# Fitting a nanobody to a bacterial toxin

The site on this bacterial toxin poses a mixed chemical problem. Its helices and a neighbouring strand set greasy side chains among acidic, basic and polar ones, and a binder must make up for the water it displaces from each.

Target sequence: MLSYRLSKRAEKDLGNIAVYSIQNFGLRQARLYRDGLFKTFDMICEFPMIGSDQNHIKKNVRRQVYESHSIYYRIDANAIFILRILGPGEDPLRHLT

Starting nanobody: QVQLQESGGGLVQPGGSLRLSCAASGFTSRILASYWVRQAPEKGLEWVSVIQSDKGLKYYADSVKGRFTVSRDNAKNTLYLQMNSLKPEDAAQYYCAKIVLLSRNDLTDVRGQGTQVTVSS

Each variant makes one swap in the nanobody and is compared with the running best. Residues are numbered sequentially along each chain, not by an antibody scheme. All structures and binding effects here come from computation, not experiment.

## 1. Asp106→Arg

Q: Would you keep the Asp106→Arg variant or drop it?

A: Keep it; predicted binding improves, making this the running best. In CDR3, Asp106 only grazes the target's Phe38. Arginine lies against that ring and forms a salt bridge with target Asp42, while binder Asn105 gains a backbone hydrogen bond to target Tyr4. A long, positive side chain seems to suit an aromatic ring with an acid beside it.

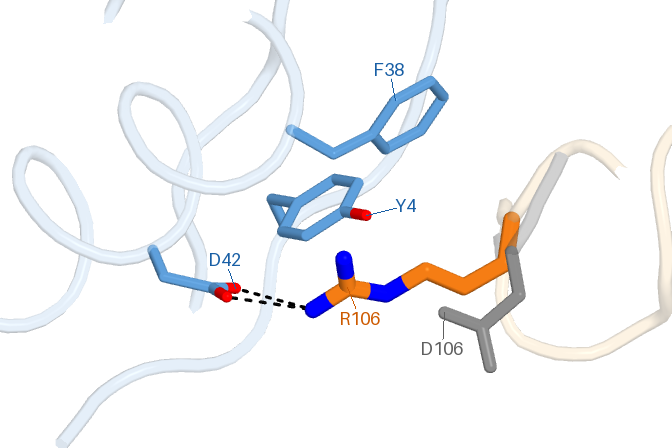
Asp106→Arg, with the old side chain gray, the new one orange, and target Tyr4, Phe38 and Asp42 blue. Throughout, dashed lines are the polar contacts of just the one model drawn; the text follows the consensus of the predictions, so the two can differ.

## 2. Asp54→Leu

Q: Is my colleague right that Asp54→Leu binds more poorly than the running best?

A: Yes, the prediction agrees, and the swap is dropped. Leucine at this CDR2 position still touches the target's Lys12 but loses aspartate's salt bridge to it. Nonpolar contact apparently cannot replace the charge pairing.

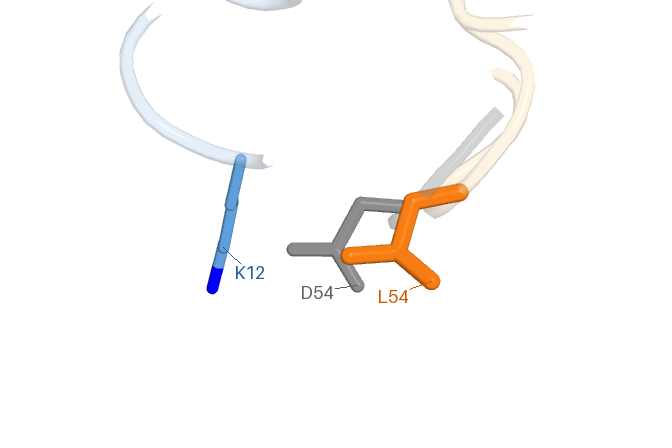
Asp54→Leu beside target Lys12.

## 3. Tyr35→Phe

Q: What is the expected affinity change for Tyr35→Phe?

A: A decrease, so tyrosine stays. In CDR1, Tyr35 rests against the target's Ile22 and Leu27, whereas phenylalanine keeps only Leu27. Binder Asp109 gains a salt bridge to target Arg31, but that does not compensate. The hydroxyl may help seat the ring.

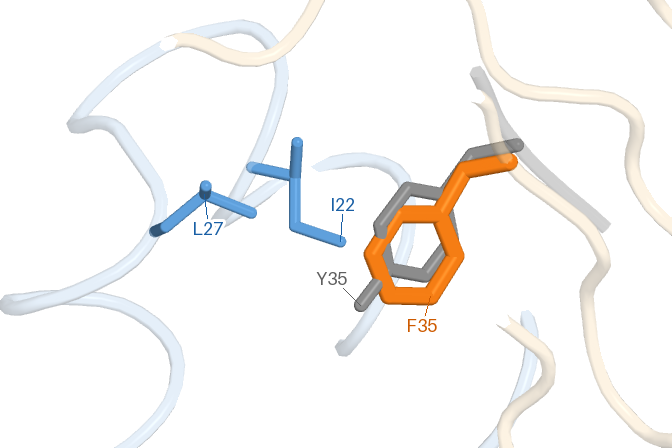
Tyr35→Phe with target Ile22 and Leu27.

## 4. Asn105→Leu

Q: Is Asn105→Leu likely to harm binding?

A: No, it is predicted to be neutral, and the running best stands. Leucine in this CDR3 position keeps the packing and backbone hydrogen bond with the target's Tyr4. It loses asparagine's side-chain bond to that residue's backbone, along with contact to target Leu6. The binder's main chain may matter more here than its side chain.

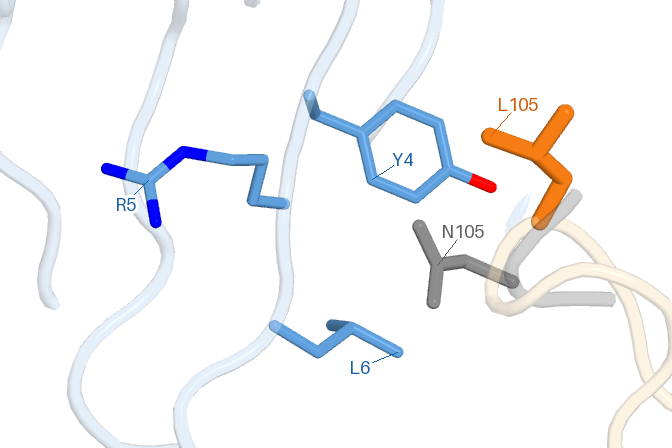
Asn105→Leu alongside target Tyr4, Arg5 and Leu6.

## 5. Val50→Phe

Q: Would you keep Val50→Phe or drop it?

A: Drop it; predicted binding suffers badly. Val50 in CDR2 sits against the target's Val19. With phenylalanine, the complex cannot be modelled reliably, so its contacts are unknown. The ring is plausibly too large for the space against the helix.

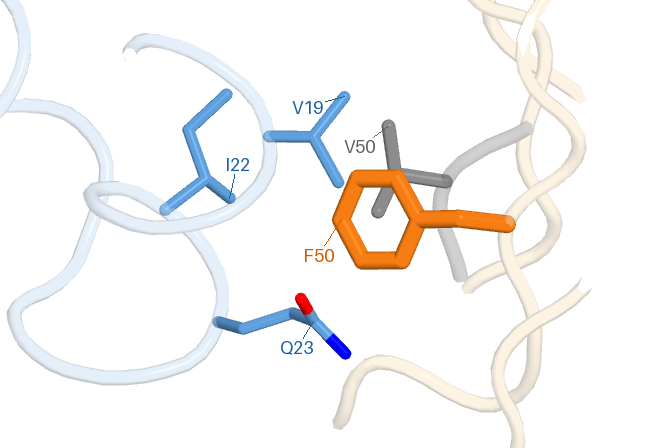
Val50→Phe with target Val19, Ile22 and Gln23.

## 6. Leu107→Phe

Q: My colleague thinks Leu107→Phe weakens binding. Is that true?

A: Yes, modelled binding is weaker, so leucine stays. Leu107 in CDR3 contacts the target's Arg34 and Phe38; phenylalanine keeps Phe38 but trades Arg34 for Leu14. Binder Leu101 also loses target Leu6 and Glu11, and binder Asn105 loses Leu6, suggesting that the extra bulk unsettles the loop.

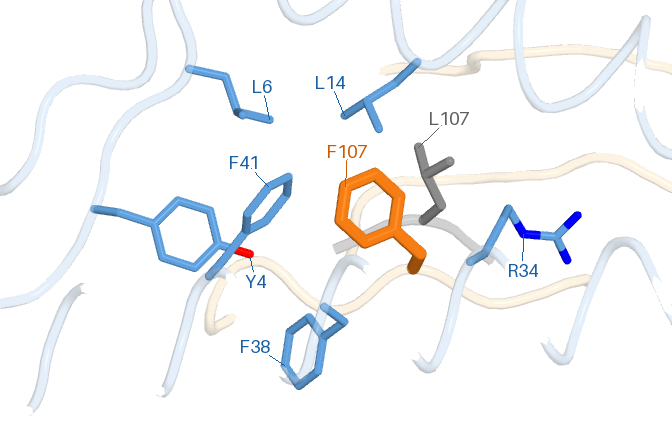
Leu107→Phe among target residues including Leu6, Leu14, Arg34 and Phe38.

## 7. Asp109→Gln

Q: What affinity change is expected for Asp109→Gln?

A: A large decrease, and the swap is discarded. Asp109 in CDR3 forms a salt bridge with the target's Arg34, and in some models with Arg31. The variant gives no dependable bound structure, but losing the negative charge beside these arginines is a likely cause.

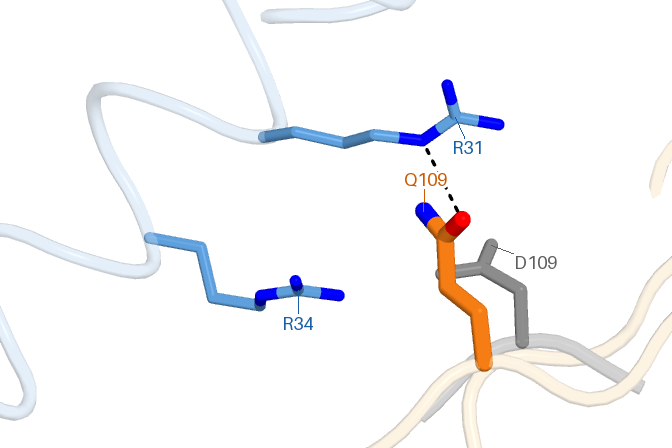
Asp109→Gln with target Arg31 and Arg34.

## 8. Ile99→Lys

Q: Is Ile99→Lys likely to be harmful to binding?

A: Yes, it is predicted to be very harmful, so isoleucine remains. Ile99 in CDR3 only brushes the target's Ala18, Ile22 and Arg34, and how the lysine variant would sit is uncertain. It may bury a positive charge in a largely nonpolar spot near an arginine. Light contact need not mean that a position is free to change.

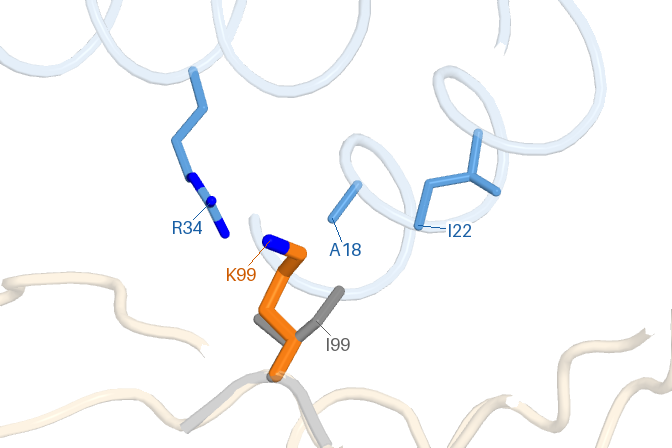
Ile99→Lys laid onto the earlier design's pose, with target Ala18, Ile22 and Arg34.

## 9. Tyr59→Leu

Q: Is Tyr59→Leu one to keep or drop?

A: Drop it; computed binding suffers. Tyr59 in CDR2 covers the target's Val19 and Gln23. Leucine retains these and adds target Tyr20, which binder Leu57 now also reaches. These contacts do not explain the loss, though a flat ring may fit the helix surface better.

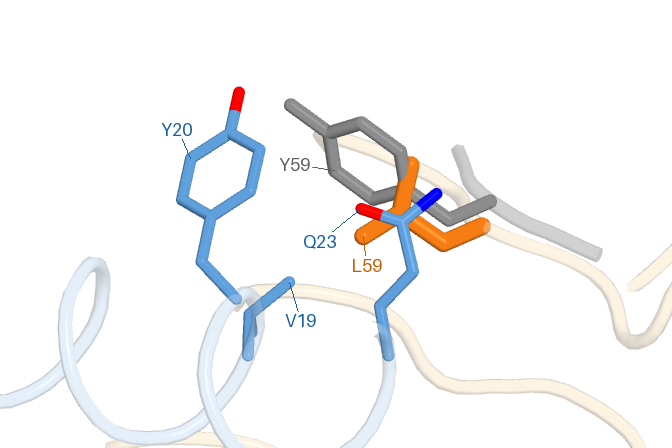
Tyr59→Leu with target Val19, Tyr20 and Gln23.

## 10. Gln52→Asn

Q: Does Gln52→Asn bind more poorly than the running best, as my colleague thinks?

A: No, it is predicted to bind more strongly and becomes the running best. Either amide at this CDR2 position hydrogen-bonds to the target's Asn16. With the shorter one, binder Leu57 meets Asn16 and binder Asp109 gains a salt bridge to target Arg31. Packing is lost between binder Leu32 and target Gly15, and between binder Asp54 and target Lys12. Making the same bond with less reach may let the loop settle more favorably.

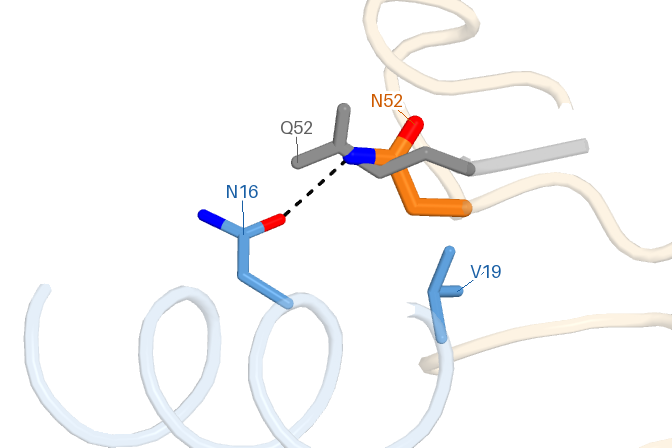
Gln52→Asn with target Asn16 and Val19.

## 11. Tyr35→Trp

Q: How is affinity expected to change with Tyr35→Trp?

A: It decreases, and tyrosine is retained. Tryptophan still contacts the target's Ile22 and Leu27, while binder Leu32 gains target Leu14 and binder Ile99 gains target Arg34. The contacts leave the decline unexplained. Since phenylalanine also fares worse, tyrosine's combination of size and hydroxyl may be what fits.

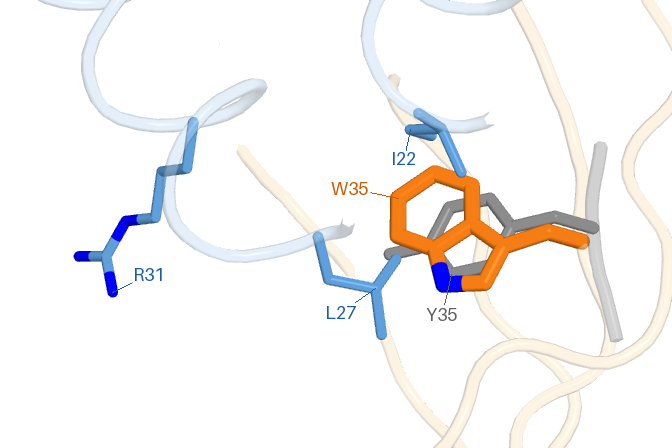
Tyr35→Trp with target Ile22, Leu27 and Arg31.

## 12. Thr108→Glu

Q: Is Thr108→Glu likely to hurt binding?

A: No, the computed effect is neutral, and the swap is not carried forward. Neither residue at this CDR3 position makes lasting contact with the target, so the added charge probably has no partner there.

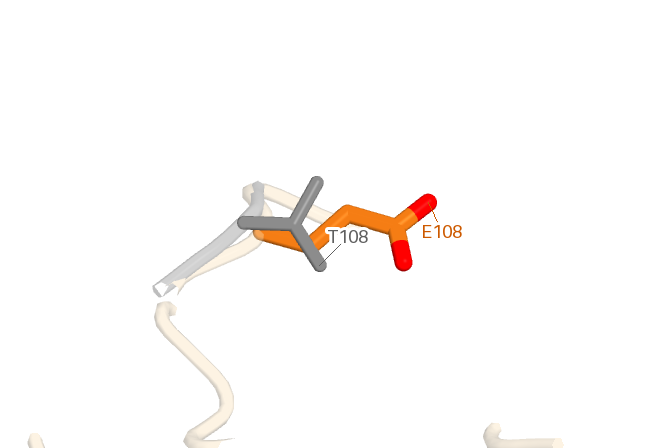
Thr108→Glu, with no target residue close enough to draw.

## 13. Lys55→Gly

Q: Would you keep the Lys55→Gly variant or drop it?

A: Keep it; predicted binding improves, giving a new running best. Neither residue engages the target steadily, so contacts offer no explanation. Glycine might ease a turn in CDR2, or removing a positive charge might help neighbouring Asp54 pair with target Lys12.

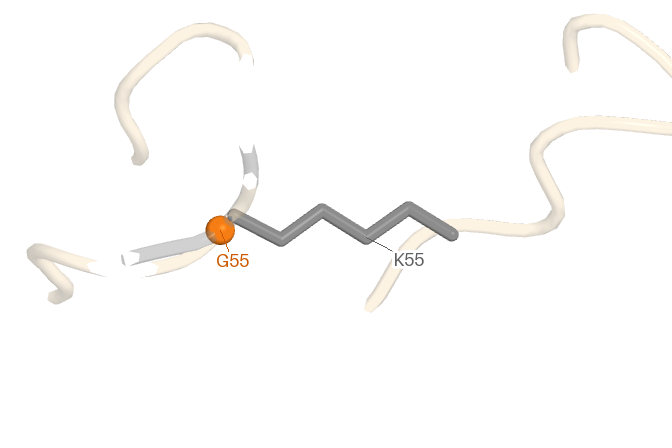
Lys55→Gly, with no target residue within drawing range.

## 14. Leu32→Tyr

Q: My colleague expects poorer binding from Leu32→Tyr. Do you agree?

A: Yes, predicted binding is poorer, so leucine stays. Leu32 in CDR1 leans on the target's Glu11. Tyrosine adds a hydrogen bond to it and reaches target Leu14, while binder Arg30 and Asn52 gain packing against target Glu11 and Val19, respectively. However, binder Leu101 loses target Leu6 and Glu11, and binder Asn105 loses Leu6. The ring's gains seem to come at CDR3's expense.

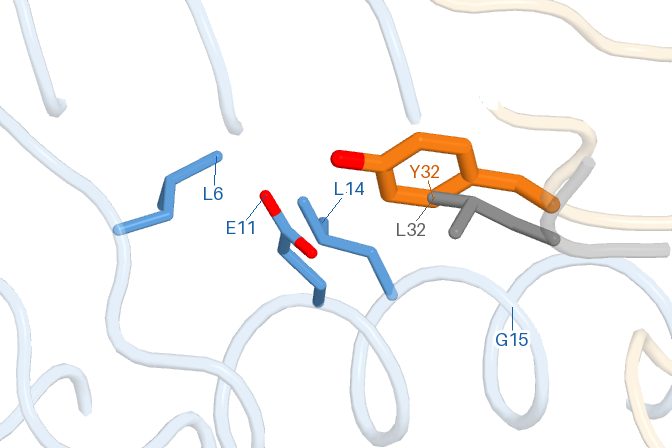
Leu32→Tyr with target Leu6, Glu11, Leu14 and Gly15.

## 15. Leu102→Thr

Q: What is the expected affinity change for Leu102→Thr?

A: An increase, and this variant becomes the running best. This CDR3 position has no persistent target contact before or after, so the cause is unclear. A smaller, polar residue may suit solvent exposure or favor the loop's bound shape.

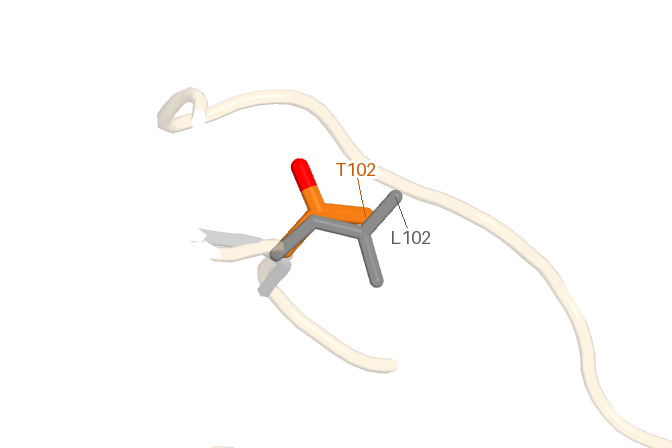
Leu102→Thr, with no target residue near enough to show.

## 16. Leu32→Tyr

Q: With Thr102 now in the binder, is Leu32→Tyr likely to harm binding?

A: Yes, it is again predicted to be harmful and is dropped. Tyrosine extends leucine's contact with the target's Glu11 to Leu14 and Gly15, this time without the hydrogen bond. Binder Arg30 gains packing against Glu11, and binder Arg106 a hydrogen bond to target Tyr4. Yet binder Leu101 and Asn105 lose the same contacts as before, supporting the idea that the ring crowds CDR3.

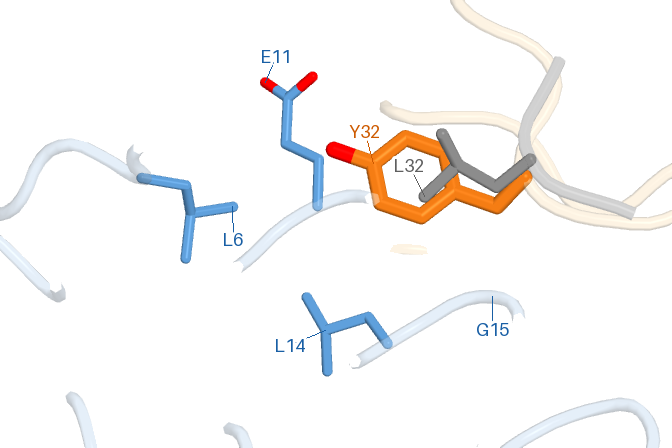
Leu32→Tyr among target Leu6, Glu11, Leu14 and Gly15.

## 17. Ile51→Phe

Q: Would you keep Ile51→Phe or drop it?

A: Either way; predicted binding hardly shifts, and the running best stands. Both residues at this CDR2 position only skim the target's Val19. Binder Trp47 gains a hydrogen bond to the backbone of target Ile22, while binder Leu57 and Tyr59 lose target Tyr20. These changes may cancel.

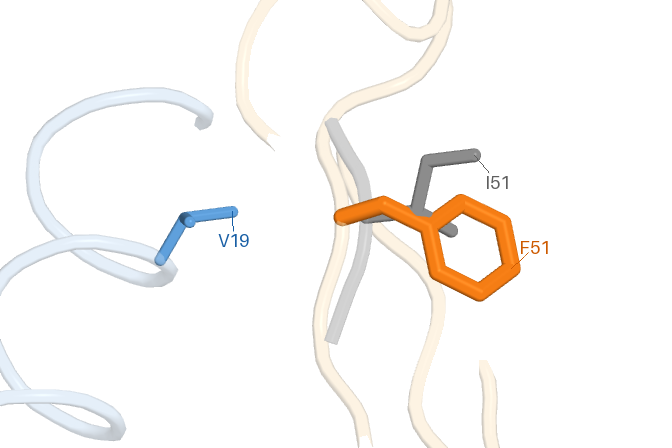
Ile51→Phe near target Val19.

## The best design

The overall best carries Gln52→Asn/Lys55→Gly/Leu102→Thr/Asp106→Arg. It is predicted to bind far better than the start, and its interface is modelled with confidence.

Final sequence: QVQLQESGGGLVQPGGSLRLSCAASGFTSRILASYWVRQAPEKGLEWVSVINSDGGLKYYADSVKGRFTVSRDNAKNTLYLQMNSLKPEDAAQYYCAKIVLTSRNRLTDVRGQGTQVTVSS

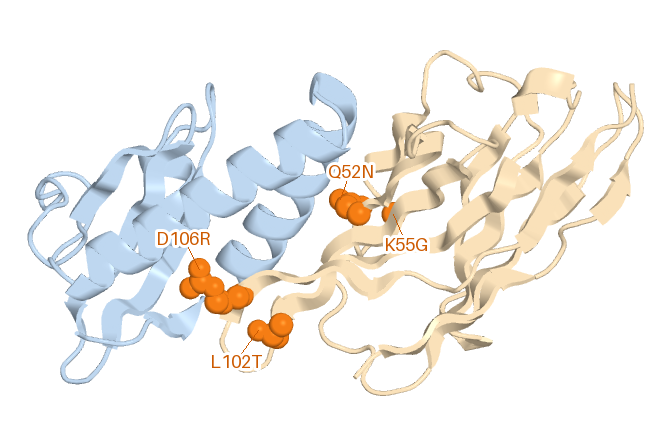
The final complex, with the target pale blue, the binder pale orange and side chains that differ from the start as orange spheres.

## What this target wants

The predictions favor complementary charges: binder Asp54 for target Lys12, binder Asp109 for target Arg34, and binder Arg106 for target Asp42. Binder Arg30 also pairs with target Glu11, though no swap tests it.

For packing, they favor a small Val50 in the binder, tyrosines at 35 and 59, and aliphatic residues at 32, 99 and 107. The untested framework residues Val37 and Trp47 help cover target Leu27. The binder does well with a short amide at 52 facing target Asn16, and keeps its backbone at 105 bonded to target Tyr4. Away from direct contact, glycine at 55 and threonine at 102 are preferred.

The predictions argue against removing the binder's paired acids, putting lysine at 99, or placing aromatic rings at 32, 50 or 107. Added contacts are no assurance of better predicted binding, especially when CDR3 loses its hold on target Leu6.